Minibinder variants against dihydroneopterin triphosphate pyrophosphatase

Target, from Pseudomonadota: MKKANKRPESVLVVVYTTAGDILMLRRTRPGDFWQSVTGSLEWGESAAQAARRELYEETGIMAGGALFDLACQEIFPILPAWRSRYAANTHTNTEHWFAVMLPFRRQPRLHRQEHADYRWVSYAQALRLASSWTNRKAIRHLFGETA

Starting binder, 94 residues: NEIQEVISRIDEIDPDSPVHQQAQQVYHNILAGAYEADDPEEQEAVLRDLREELDQLERDIERLRGVPEEFIELMRELLRLLRRRFRRLRREFQ

A model of the two together, with the target as the first chain:
């Protein structure tokens, strides 16, 4: 059965503790790619719904009332080779930013097909570790700097 | 890793530079997208697109004006490292 086209909208969820520890996940492929929780919206889903779903799927964490919308987004181009995965005339992806504040570090329940490892790291370490520029920008927005 | 170290140094100068964001998107595309290519035709298309992105990045770095010399030097080093990572990807597809 042919899969439905990807939605050109995604979420980024920065998970952190009140002490300032930030959760970073290491992808199984490639093994040198570290990130916050991310994933595409499904059709019929709000960004907040996708944020909760991706968080649970990737970490086993149920945010409850701790999830909040950073009211920010970032737009980046889709490589032409991948445009066939999307509807015709889709050229960019919009990434919506969320955060989850936890009282303490938790051991996530990783989906091993997607992520092989995790770390709780400082702000400075998270900026050095995150592979994606939008991930670093979101972390800066949340913790350190305003535009 | 060496790429992340250079990115961090550029971030200390200007984390919001459009050319720096462009370079980091190329890096993301090499890492995440290349492993998602399923067949030889898609792999060839990805390599073609990445080569064009690297060439465009080179042109944009060459057009930089009004920025510190250290920024230009770091952007050129980043480009060199990205081209090396791209060549590794190309070999992996063979």
């Amino acid at each position: 059965m042919k899969k439905a086209n990807k939605r050109p909208e995604s979420v980024l969820v920065v998970v952190y503790t009140t002490a300032g520890d930030i959760l970073m996940l290491r992808r199984t492929r490639p093994g040198d790619f570290w990130q916050s929780v991310t994933g595409s919206l499904e059709w019929g889903e709000s960004a907040a719904q996708a944020a909760r779903r991706e968080l649970y799927e990737e970490t086993g964490i149920m945010a409850g009332g701790a999830l909040f919308d950073l009211a920010c987004q970032e737009i980046f181009p889709i490589l032409p080779a991948w445009r066939s995965r999307y509807a015709a005339n889709t050229h960019t992806n919009t990434e919506h930013w969320f955060a989850v504040m936890l009282p303490f570090r938790r051991q996530p329940r990783l989906h091993r097909q997607e992520h092989a490892d995790y770390r709780w790291v400082s702000y400075a370490q998270a900026l050095r570790l995150a592979s994606s520029w939008t991930n670093r920008k979101a972390i800066r927005h949340l913790f350190g700097e305003t535009a | 890793n060496e790429i992340q170290e250079v990115i961090s140094r550029i971030d200390e100068i200007d984390p919001d530079s459009p050319v720096h964001q462009q370079a980091q998107q190329v890096y993301h595309n090499i890492l995440a997208g290349a492993y998602e290519a399923d067949d030889p035709e898609e792999q060839e298309a990805v390599l073609r697109d990445l080569r064009e992105e690297l060439d465009q990045l080179e042109r944009d770095i060459e057009r930089l004006r009004g920025v510190p010399e250290e920024f230009i030097e770091l952007m050129r080093e980043l480009l060199r490292l990205l081209r090396r990572r791209f060549r590794r990807l190309r070999r992996e597809f063979q």

The target site has a largely nonpolar stretch, L79, P80, A81 and W82, with R85 beside it. It also includes P30, F33 and a helix carrying W133, R136 and R140. At the start, binder helix 3 lies against the nonpolar stretch, helix 2 meets target P30, F33 and W133, and helix 1 reaches target R140.

All structures and binding outcomes here come from computational prediction, and none is measured. Each variant is compared with its parent, the best design so far.

1. The H20L variant is predicted to bind about as strongly as the starting design, which stays the parent. Neither histidine nor leucine makes a lasting target contact from this helix 2 position, so the added nonpolar surface appears to have no partner.

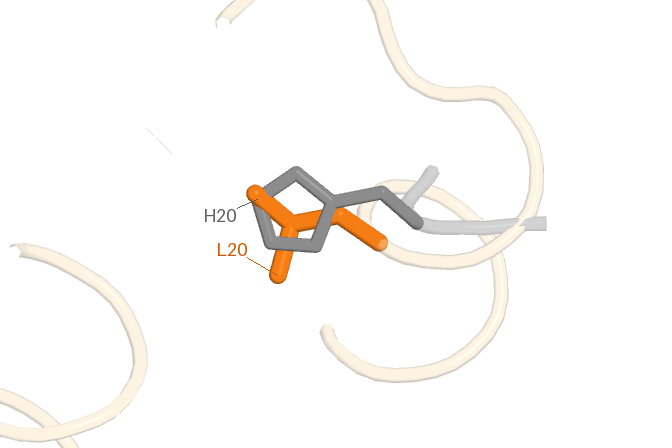
H20L, with the old side chain gray and the new one orange; target residues, blue in close-ups, are too distant to be drawn here. The close-ups each come from a single predicted structure, whose polar contacts are dashed; the description keeps to bonds found in a majority of the models.

2. The D11L variant's predicted affinity is roughly maintained, and the change is not kept. Binder D11, on helix 1, forms a salt bridge with target R140, while leucine has no stable contact. That charge pair seems to contribute little on its own.

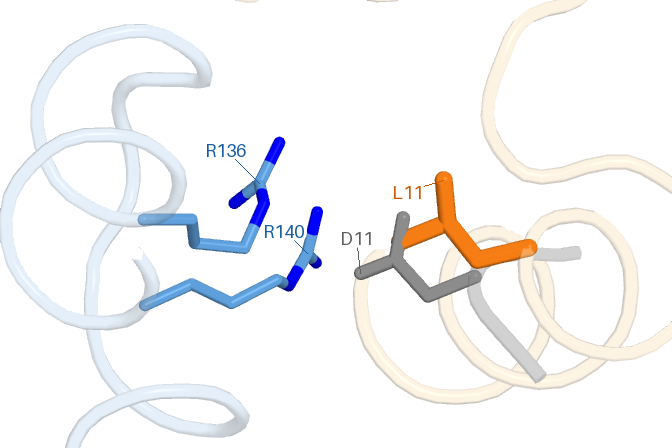
D11L beside target R136 and R140.

3. With V46W, modelled binding weakens, so valine stays. Both side chains rest against target L79, A81 and W82 from helix 3, and new contacts even appear elsewhere, including a salt bridge from binder D38 to target R85. The contacts do not explain the decline, though tryptophan may be too bulky for this spot.

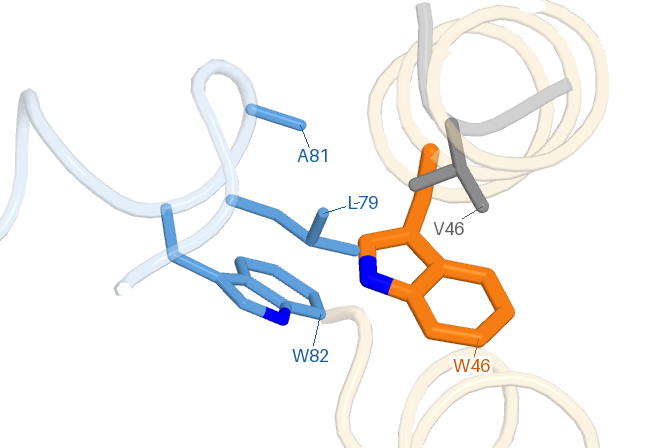
V46W with target L79, A81 and W82.

4. Applied to the parent, E36R and D49L together strongly disfavor predicted binding and are dropped. Binder E36, in a loop, holds target R85 through a salt bridge and a backbone hydrogen bond. Binder D49, on helix 3, touches target L79 and P80 and hydrogen-bonds to the backbone of A81. The variant cannot be placed reliably on the target. Charge repulsion at position 36 and a lost hydrogen bond at 49 are both plausible causes, but their effects cannot be separated.

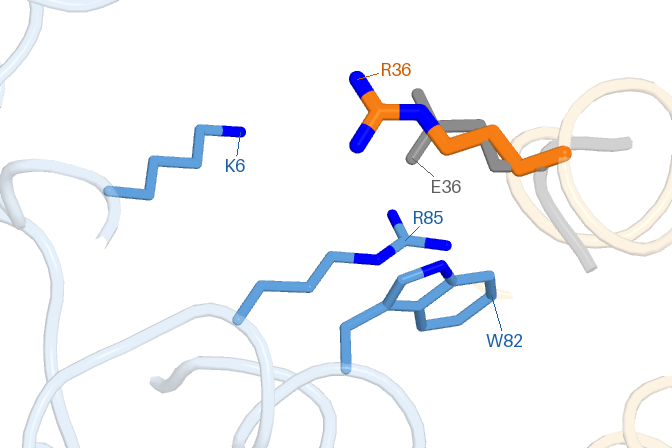
E36R with target K6, W82 and R85.

5. The L50R variant is expected to bind far less strongly, and the parent stands. Binder L50, on helix 3, lies against target L79, whereas the arginine variant has no dependable binding arrangement. A charged group is probably hard to accommodate in place of this leucine-to-leucine contact.

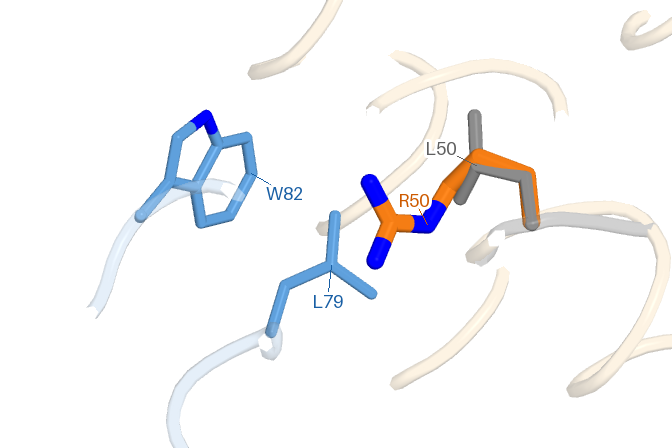
L50R laid onto the parent's pose, with target L79 and W82.

6. The Q24K variant's computed affinity falls sharply, and it is set aside. Binder Q24, on helix 2, touches target W133 and hydrogen-bonds to R136. Lysine keeps only the tryptophan contact. It also brings a positive charge near target R136, and repulsion may account for the size of the drop.

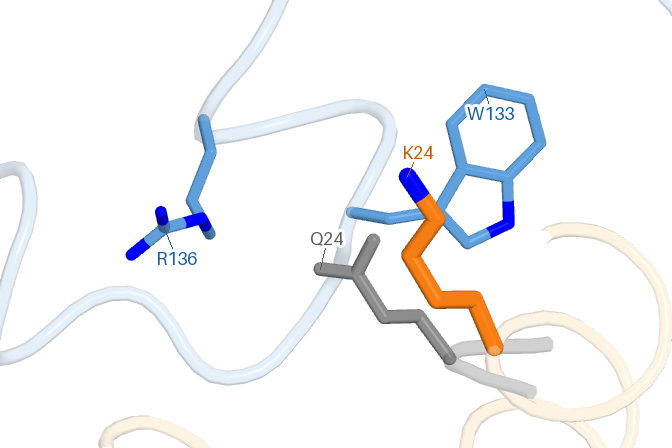
Q24K beside target W133 and R136.

7. With N29F, predicted binding weakens greatly, so asparagine stays. Binder N29, on helix 2, only grazes target L79 and W82. Phenylalanine presses against L79, but binder D49 loses its contact with that residue and binder D11 loses its salt bridge to target R140. The ring may gain its place by displacing other parts of the interface.

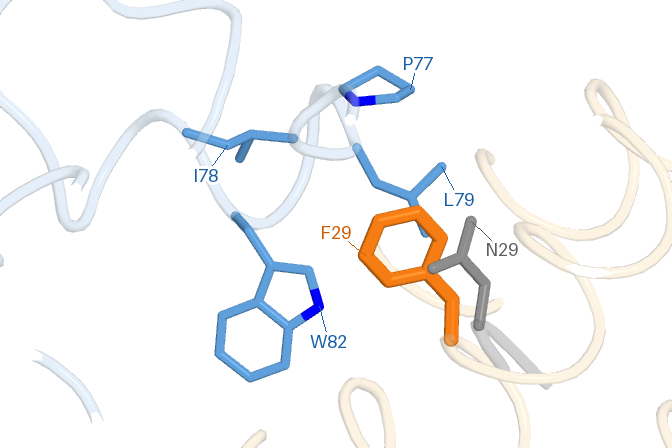
N29F with target P77, I78, L79 and W82.

8. At the same position, N29Y disfavors modelled binding and is not kept. Tyrosine turns the glancing contacts with target L79 and W82 into firm ones and hydrogen-bonds to the backbone of target P77. Binder D49 again loses target L79. The hydrogen bond may explain why the penalty is smaller than with phenylalanine, but both rings seem to crowd the site.

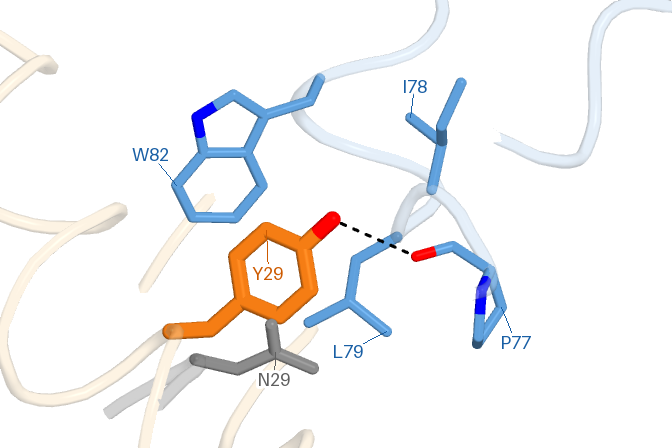
N29Y with target P77, I78, L79 and W82.

9. The E42K variant is predicted to bind about as strongly as the parent, which is retained. Binder E42, on helix 3, pairs with target R85, while lysine finds no regular partner. Binder E36 also loses its backbone hydrogen bond to that arginine, and binder H28 gains a hydrogen bond to target S132. The salt bridge from position 42 appears dispensable.

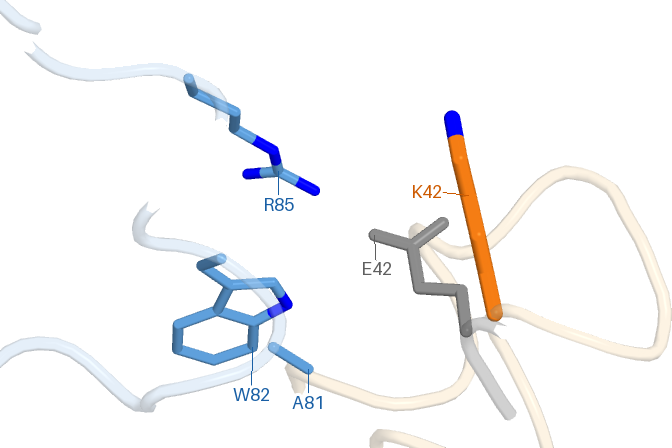
E42K near target A81, W82 and R85.

10. The H28V variant's predicted affinity increases, and it becomes the parent. Histidine at this helix 2 position touches target F33, and valine touches both F33 and S132. Binder Y35 gains contact with target R29, and binder E36 and D38 form salt bridges with target R27 and R85, respectively. A compact nonpolar side chain may let the helix and the following loop settle more favorably.

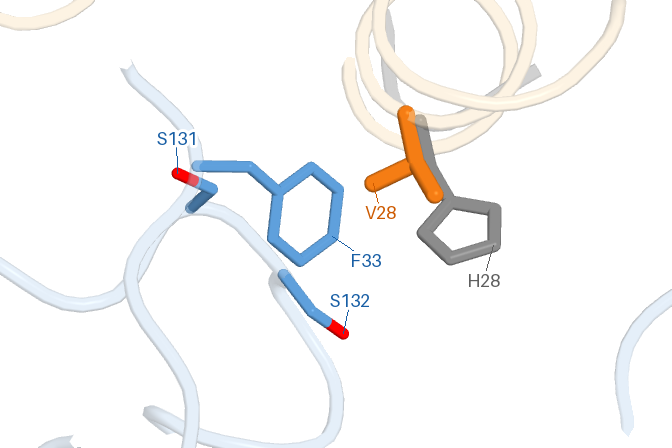
H28V with target F33, S131 and S132.

11. With E36L, computed binding holds about steady, and the parent is unchanged. Leucine gives up the glutamate's salt bridge to target R27 but preserves the contact with target W82 and the backbone hydrogen bond to target R85. This loop position seems not to require a negative charge, although new contacts elsewhere, such as binder A32 against target W82, may compensate.

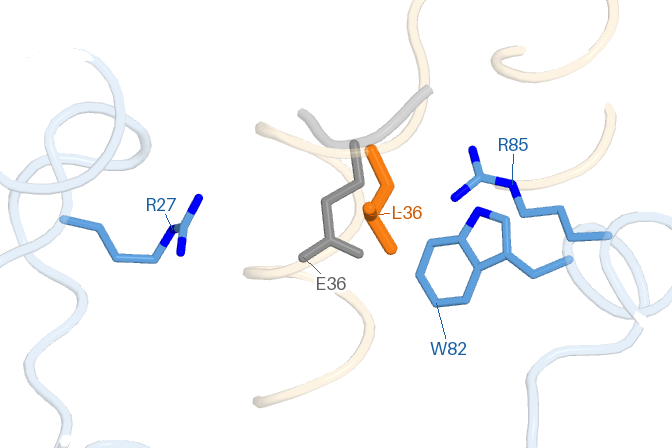
E36L with target R27, W82 and R85.

12. Applied together, A34S and A45F favor predicted binding, and both pass into the new parent. On helix 2, binder A34 has no persistent contact, whereas serine sits against target R29 and P30 and hydrogen-bonds to R29 through its own backbone. On helix 3, alanine and phenylalanine at position 45 both merely brush target A81. Binder L31 gains target P30 and binder A32 gains target W82, while binder E36 loses its salt bridge to target R27. The local gains are more visible at position 34, but neither change is tested alone.

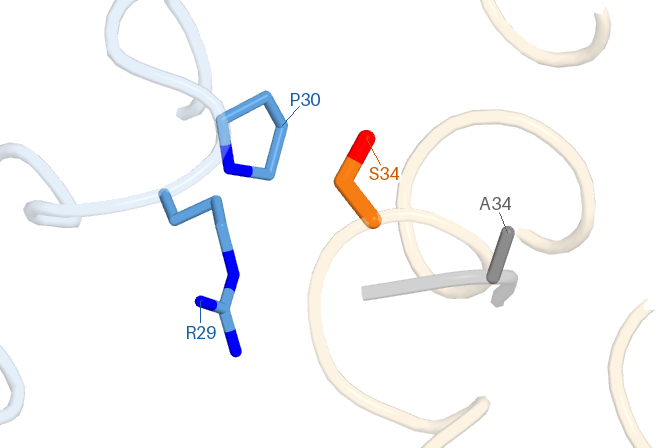
A34S beside target R29 and P30.

13. The E12A variant is expected to bind about as strongly as the parent and is not carried forward. Neither residue engages the target consistently from this helix 1 position, which fits the lack of effect.

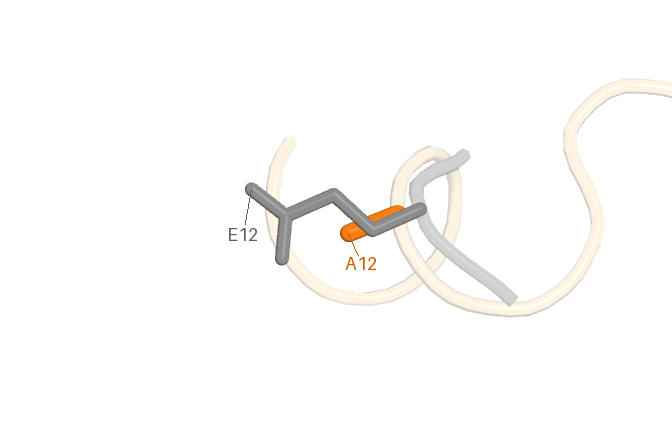
E12A, with no target residue near enough to be drawn.

14. The A32T variant's modelled affinity decreases, so alanine stays. Binder A32, on helix 2, rests on target W82, while threonine meets target F33 instead. Binder L31 and S34 both lose contact with target P30, and S34 no longer lies against target R29. The larger, branched side chain probably shifts this end of the helix, at a cost that a few gains elsewhere do not repay.

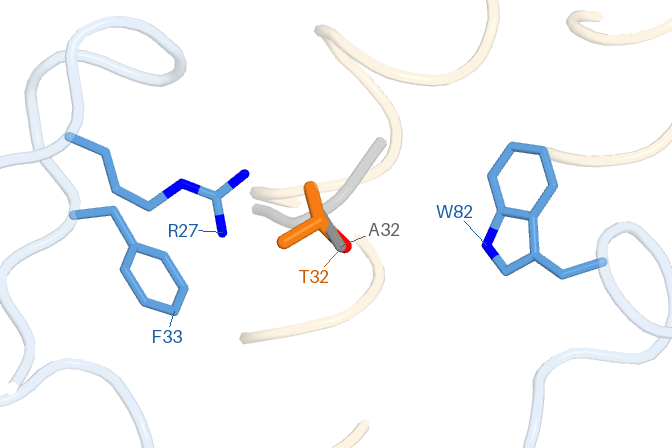
A32T with target R27, F33 and W82.

15. With L31A and L50F, predicted binding weakens, and neither is kept. On helix 2, binder L31 spans target P30 and F33, but alanine reaches only F33. On helix 3, phenylalanine contacts target L79 as leucine does. Among other shifts, binder A32 leaves target W82 and binder S34 loses its hydrogen bond to target R29. Reduced coverage at 31, extra bulk at 50, or both could be responsible.

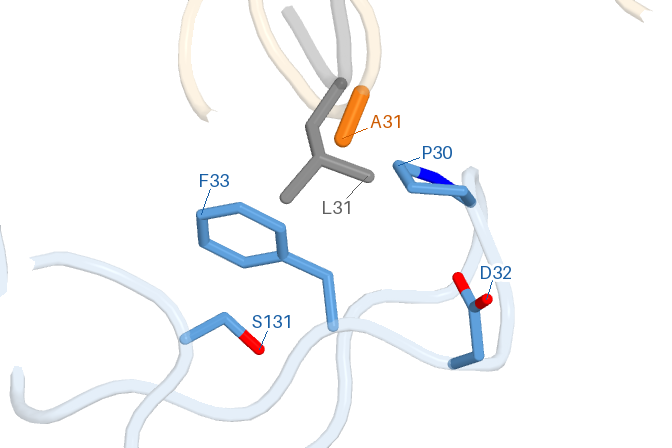
L31A with target P30, D32, F33 and S131.

16. Applied to the parent, Q24G favors computed binding and is carried forward. Glycine only skims target W133, giving up the glutamine's fuller contact and its hydrogen bond to target R136. Binder D11 now forms a salt bridge with R136, so removing the side chain may free that arginine for a charged partner. The result also suggests that Q24K suffers from the lysine itself more than from the missing hydrogen bond.

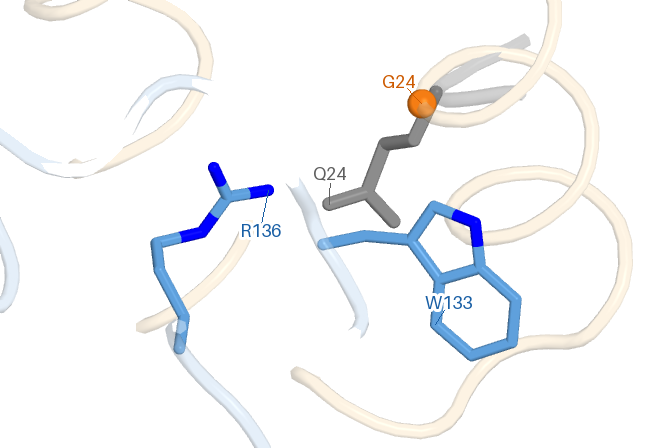
Q24G beside target W133 and R136.

17. The variant with S34A and L50P is predicted to bind far less strongly, and the parent stands. Alanine loses the serine's hydrogen bond to target R29 and its contact with P30, while proline loses the leucine's contact with target L79. Binder A32 and Y35 lose contacts too. Proline lacks a backbone amide hydrogen and may distort helix 3, but its effect cannot be separated from the reversal at 34.

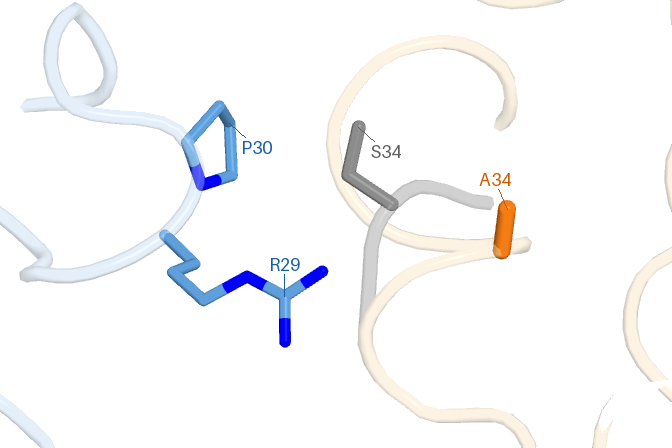
S34A beside target R29 and P30.

The best design carries Q24G, H28V, A34S and A45F. It is predicted to bind far better than the start, and its interface is modelled with confidence.

Final binder: NEIQEVISRIDEIDPDSPVHQQAGQVYVNILAGSYEADDPEEQEFVLRDLREELDQLERDIERLRGVPEEFIELMRELLRLLRRRFRRLRREFQ

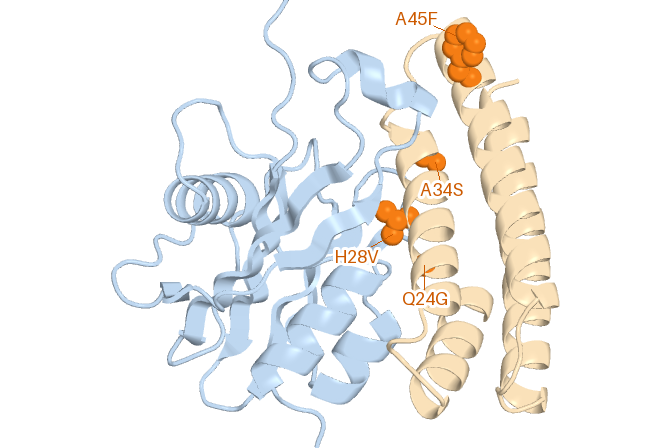
The final complex, with the target pale blue, the binder pale orange and the side chains that differ from the start as orange spheres.

The predictions favor a binder that covers the target's nonpolar patches with side chains of modest size. On helix 3, binder V46 lies across target L79, A81 and W82, binder L50 meets target L79, and binder D49 hydrogen-bonds to the backbone of target A81. On helix 2, they favor glycine at 24, a compact valine at 28 and a small alanine at 32. Binder L31 and Y35 cover target P30 and F33, while serine at 34 and phenylalanine at 45 are supported only as a pair.

Around this core, binder D11 pairs with target R136 and R140, binder E36 and E42 with target R85, and the binder's own R85 and R88 with target D32. Replacing the acid at 11, 36 or 42 alone can leave predicted binding intact in earlier parents, so fit seems to matter more than any one of those salt bridges. The predictions disfavor aromatic bulk at binder positions 29 and 46, threonine at 32, and positive charge at 24 or 50. They also disfavor three pairs whose individual effects remain unresolved: E36R with D49L, L31A with L50F, and S34A with L50P.